The target is a histidine kinase from a Verrucomicrobiota bacterium, possibly just one domain of it.

Target sequence: MVRPGTLGQRILVVDDEPLVCDSVRRMLAQDGHQVETAGSGKAGLDLFGKAKFDLIILDYEMPGMNGDALAAAIKTLDPLQPIVMIAANPEALASSGNPLVGVDLVISKPFDFQELRAAVSRLVRQ

Starting minibinder: MSFKERVRRFLRRFRRARRRIRRRRYRAKERLFQEFLDDEDDEISEEELEKFLKALQALQLALEAA

All structures here are computed, and each change in binding is a model's judgment of the predicted interface rather than a measurement.

Round 1 tests R13A+Q57I on the starting design, our first template. Arg13, in binder helix 1, forms a salt bridge with target Glu17. Gln57, in helix 3, rests on target Pro110 and Phe111 and hydrogen-bonds to the Phe111 backbone. The variant ranks level, so the template stays. Ala13 loses the bridge, while Ile57 trades the hydrogen bond for added packing on target Val20 and Lys109. Nonpolar gains may offset polar losses.

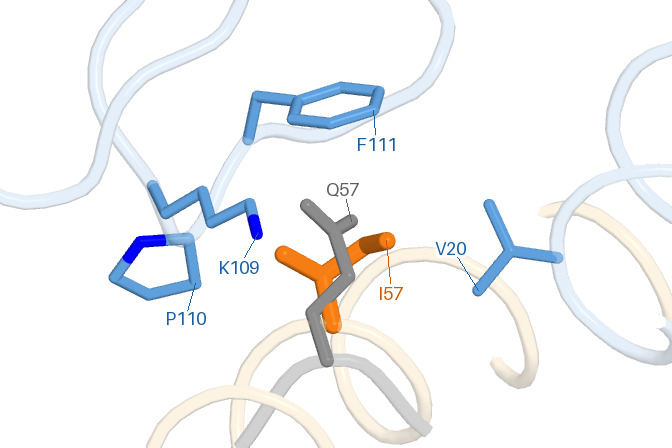
Q57I beside target Val20, Lys109, Pro110 and Phe111, with the old side chain gray, the new one orange and target residues blue. Each close-up shows one of several predicted models, with close polar atoms joined by dashes; only those that persist from model to model count as bonds in the text.

Round 2 makes L53I in helix 3, where leucine nestles against target Val24, Met27 and Phe111. The modelled interaction is essentially unchanged, and leucine stays. Ile53 keeps Met27 and Phe111 but exchanges Val24 for Ser23 and Phe113. This hydrophobic patch seems to accept either shape at the same size.

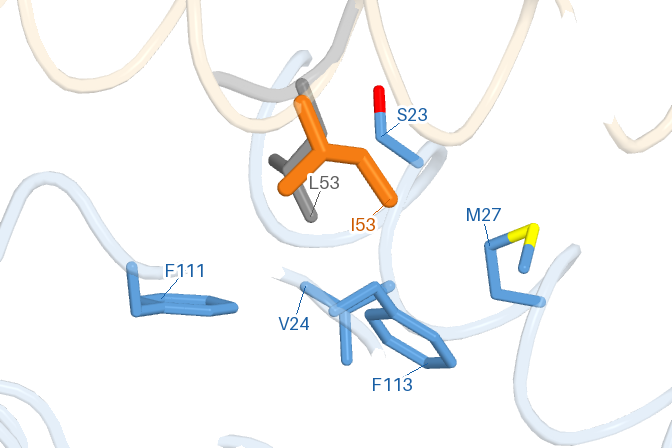
L53I with target Ser23, Val24, Met27, Phe111 and Phe113.

Round 3 combines F3R+V7L in helix 1. Phe3 lies across target Leu19, Asp22, Ser23 and Arg26, and Val7 also meets Leu19. The variant ranks far lower and is dropped. The model cannot place it reliably, so its contacts are unknown. Replacing an aromatic ring with a positive charge near target Arg26 could be costly, though the larger Leu7 might also crowd the interface.

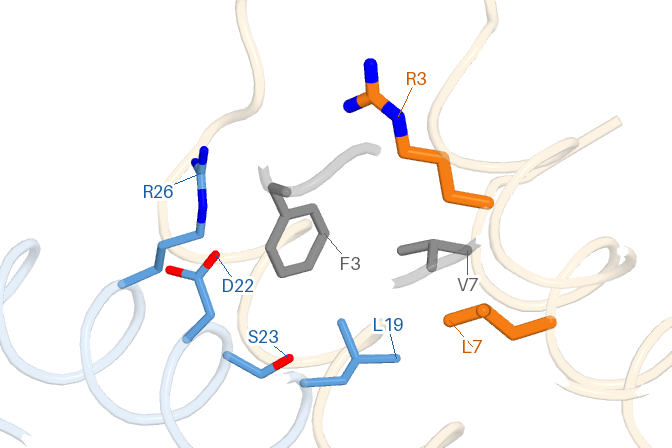
F3R+V7L laid onto the template's pose, near target Leu19, Asp22, Ser23 and Arg26.

Round 4 pairs F10A+K54M. Phe10, in helix 1, covers target Glu17 and Leu19, while Lys54, in helix 3, only grazes target Pro110, Phe111 and Asp112. The pair underperforms in silico and is discarded. Met54 settles against Pro110 and Asp112, but Ala10 hardly reaches its former partners. Uncovering Leu19 plausibly costs more than methionine returns, although the mutations are not tested separately.

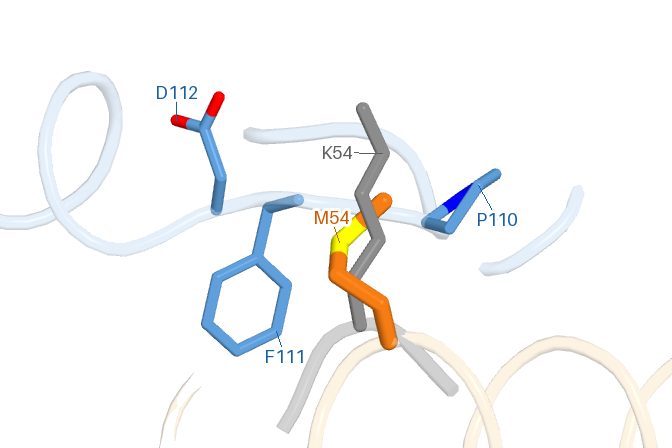
K54M beside target Pro110, Phe111 and Asp112.

Round 5 introduces A58I at a helix 3 position with no consistent target contact. The modelled interaction gets stronger, and this becomes the template. Ile58 reaches target Pro110, and the binder's Lys54 now leans on that proline too. The larger hydrocarbon side chain probably covers a nonpolar ring that alanine leaves exposed.

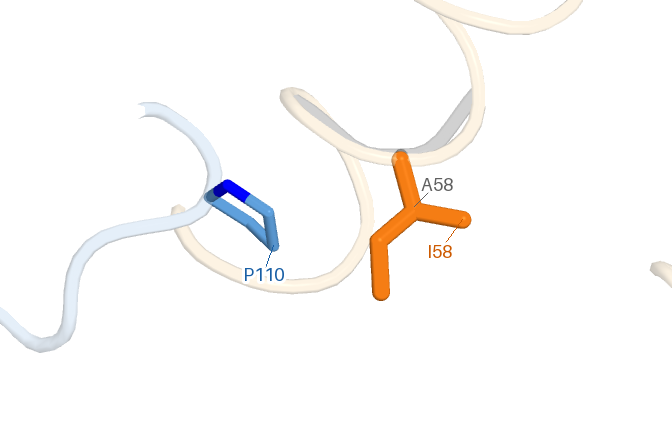
A58I next to target Pro110.

Round 6 brings E46M+Q60L, both in helix 3. Glu46 forms a salt bridge with target Arg117 but sits near the like-charged Asp31, and Gln60 touches target Glu17. This variant is superior by the score, so both mutations carry forward. Met46 lies against target Met27 and Gln30, and Leu60 keeps the Glu17 contact, which the binder's Phe10 loses. Relieved repulsion and extra nonpolar packing may outweigh the lost bridge, but neither mutation can take sole credit.

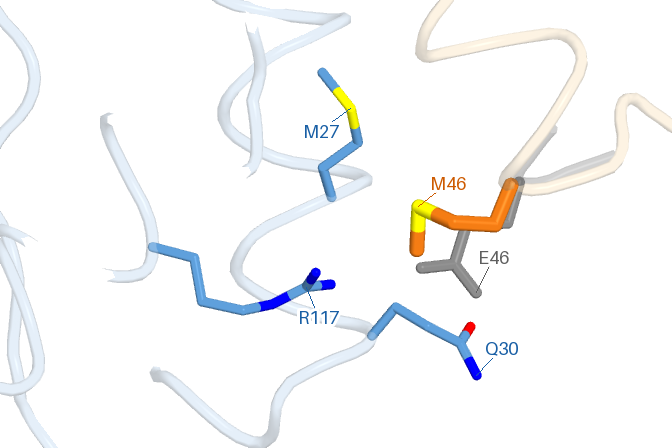
E46M with target Met27, Gln30 and Arg117.

Round 7 tries I44V+L53A. Ile44, in a binder loop, has no lasting hold on the target, whereas Leu53 meets target Val24, Met27 and Phe111. The result is computed to be unfavorable, and the template stands. Val44 remains out of contact, and Ala53 retains only Met27. A methyl group likely leaves the patch underfilled, despite new contacts from binder Met46 and Glu50 to target Phe113.

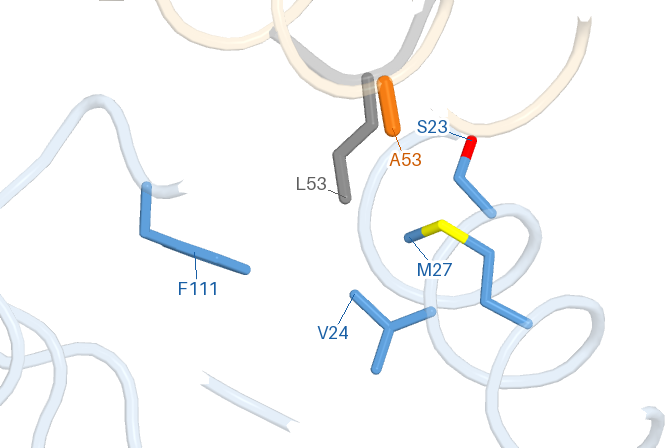
L53A facing target Ser23, Val24, Met27 and Phe111.

Round 8 makes F52W, enlarging a helix 3 ring that rests on target Leu19. The modelled interaction gets much weaker, so phenylalanine stays. Trp52 still touches Leu19, and the contacts do not explain the drop. Perhaps the bulkier indole disturbs how the binder's helices fit together.

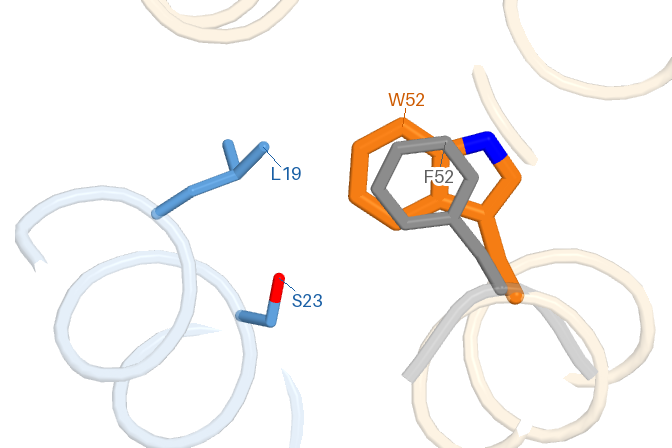
F52W near target Leu19 and Ser23.

Round 9 applies L53K+Q57V. Leu53 occupies the target's Val24, Met27 and Phe111 patch, and Gln57 lies on target Pro110 and Phe111, hydrogen-bonding to the latter's backbone. Far inferior by the score, the variant is set aside. No dependable binding arrangement emerges. Burying a charged lysine among hydrophobic groups is the likelier problem, since another branched residue at 57 is tolerated in round 1.

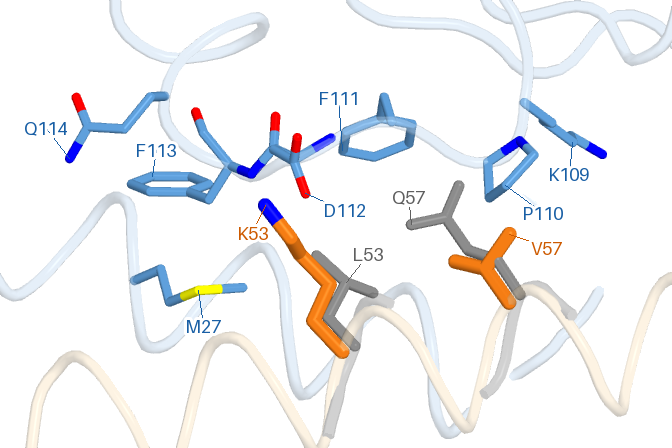
L53K+Q57V laid onto the template's pose, near target Met27 and the stretch from Lys109 to Gln114.

Round 10 tests M46I+L56M in helix 3. Met46 touches target Met27 and Gln30, and Leu56 touches target Leu19 and Val20. The pair ranks lower and is not kept. Ile46 loses Met27, while Met56 holds both partners. Binder Phe52 also slips off Leu19, and Lys54 loses a salt bridge with target Asp112. Isoleucine's shorter reach may matter, as may a subtle shift caused by Met56.

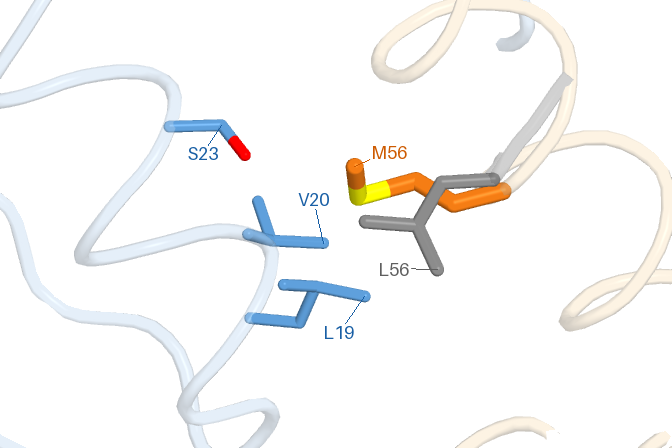
L56M with target Leu19, Val20 and Ser23.

Round 11 shortens two helix 3 residues with L53V+L61V. Leu53 contacts target Val24, Met27 and Phe111, and Leu61 contacts target Lys109. The modelled interaction weakens, and both leucines remain. Val53 keeps only Met27, while Val61 leaves Lys109 and just brushes target Ala88. The pattern at 53 echoes round 7, suggesting a need for leucine-sized bulk, though Val61 may share the cost.

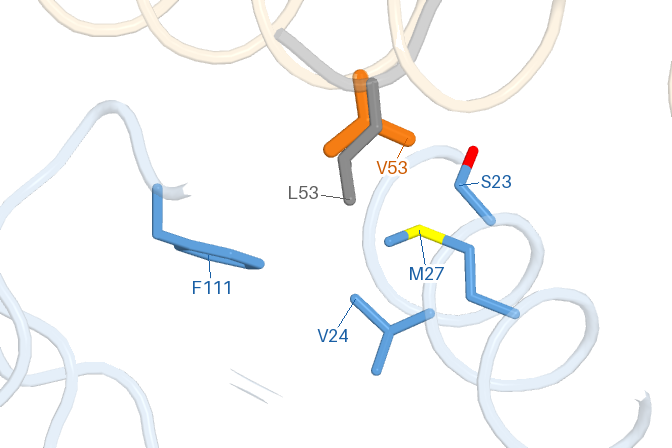
L53V facing target Ser23, Val24, Met27 and Phe111.

Round 12 makes F36Y+L63M, in helices 2 and 3 respectively, where neither residue regularly touches the target. The variant outperforms the template in silico and replaces it. The new side chains also stay clear of the target, and binder Phe52 loses its contact with target Leu19. The contacts leave the gain unexplained, though an effect on the binder's own fold is possible.

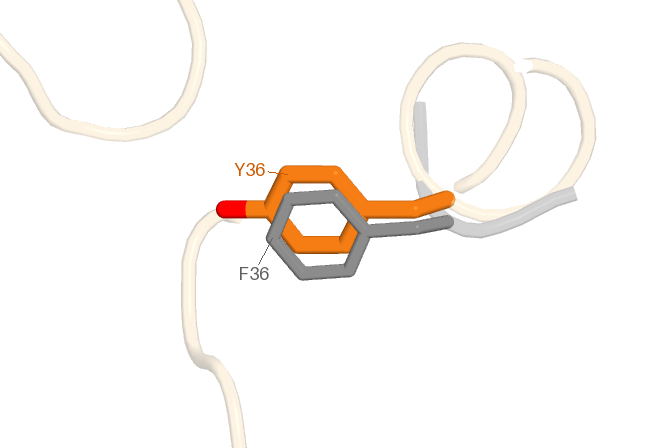
F36Y, with no target residue close enough to draw.

Round 13 combines E50D+L56A. Glu50, in helix 3, skims target Met27 and Phe113, while Leu56 sits on target Leu19 and Val20. The ranking holds roughly steady, so neither is adopted. Asp50 meets Met27 and hydrogen-bonds to the Phe113 backbone, but approaches the negative target Asp112. Ala56 scarcely reaches Leu19. Gains and losses may cancel, or both positions may matter little.

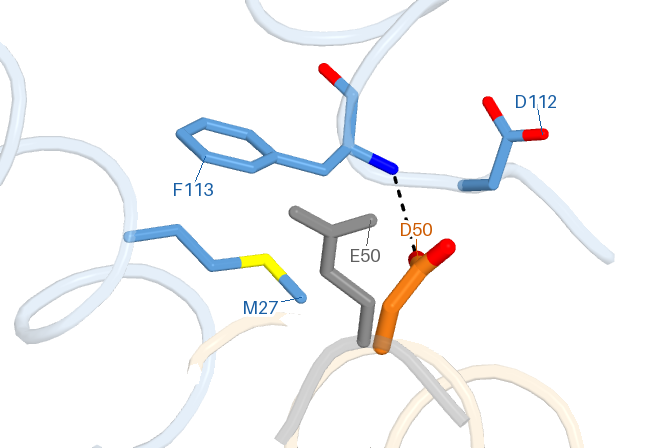
E50D beside target Met27, Asp112 and Phe113.

Round 14 introduces L60F, where leucine lies against target Glu17. The mutation is computed to be unfavorable, and leucine stays. Phe60 touches the same residue, while binder Leu53 shifts from target Val24 to Phe113. A rigid aromatic ring may fit this acidic edge poorly and nudge the helix, but the contacts give no clear cause.

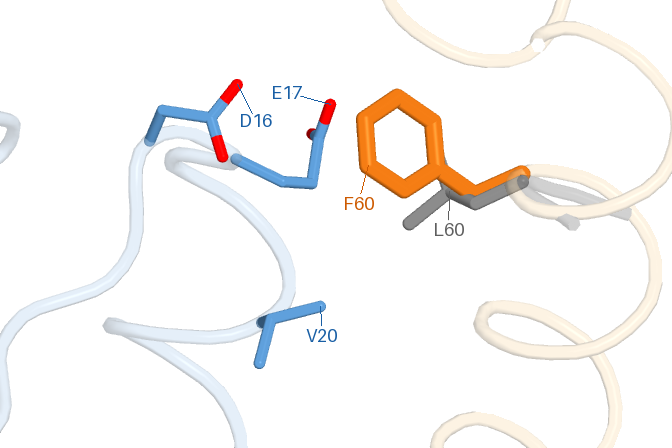
L60F near target Asp16, Glu17 and Val20.

Round 15 tests R6L in helix 1. Arg6 rests on target Pro18 and Asp22 and forms a salt bridge with the latter. By the score the two designs are comparable, and the template is retained. Leu6 touches both residues and adds target Leu19, so hydrophobic contact apparently makes up for the missing charge pair.

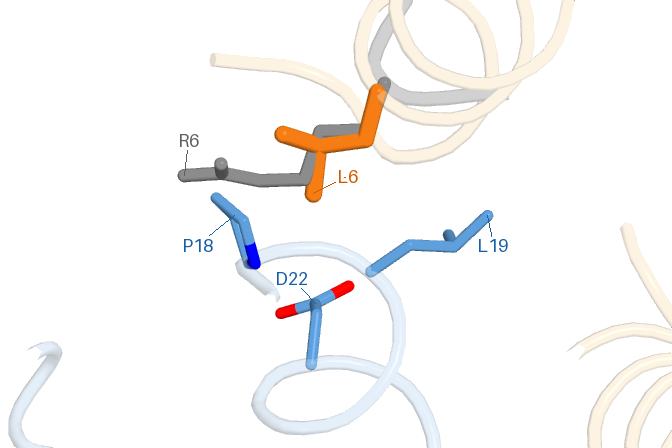
R6L with target Pro18, Leu19 and Asp22.

Round 16 takes L56A alone, trimming the side chain that meets target Leu19 and Val20. The modelled interaction is about the same, leaving the template in place. Ala56 makes only glancing contact, but binder Phe33 now reaches Leu19, which may compensate. This also suggests that E50D is close to neutral in round 13.

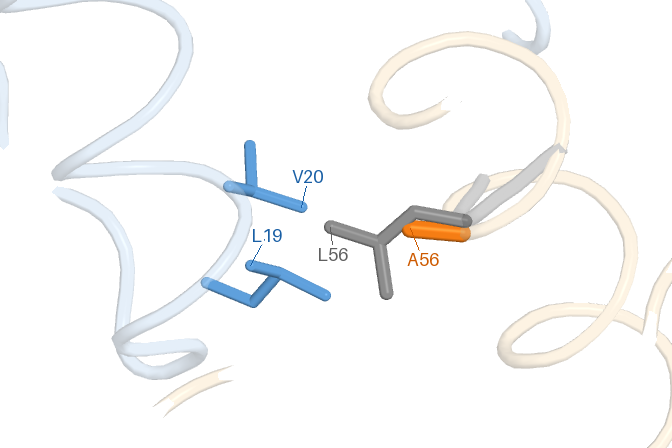
L56A beside target Leu19 and Val20.

The best design is the template from round 12, carrying F36Y+E46M+A58I+Q60L+L63M. It ranks far higher than the start, and its interface is predicted with confidence.

Final minibinder: MSFKERVRRFLRRFRRARRRIRRRRYRAKERLFQEYLDDEDDEISMEELEKFLKALQILLLAMEAA

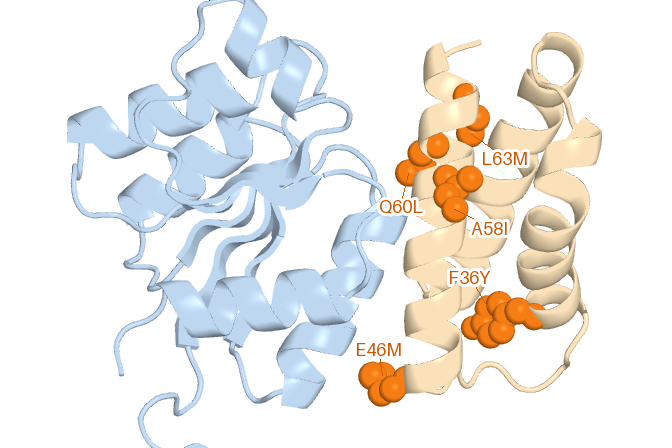
The final complex, with the target pale blue, the binder pale orange and side chains that differ from the start as orange spheres.

For this target, the predictions favor broad nonpolar coverage from binder helices 1 and 3. Phe3, Val7 and Phe10 surround target Leu19, and variants replacing them rank lower, though always with another mutation present. Position 53 appears to need leucine or isoleucine against target Met27 and Phe111, with Leu49 covering the neighboring helix surface. Ile58 on target Pro110 is the one gain traced to a single mutation. Met46 with Leu60, and Tyr36 with Met63, are favored as pairs.

The salt bridges from binder Arg6 and Arg13 and the hydrogen bond from Gln57 look exchangeable when packing is added, and position 56 tolerates alanine. The predictions argue against tryptophan at 52 and phenylalanine at 60 and, less directly, against arginine at 3 and small or charged residues at 53.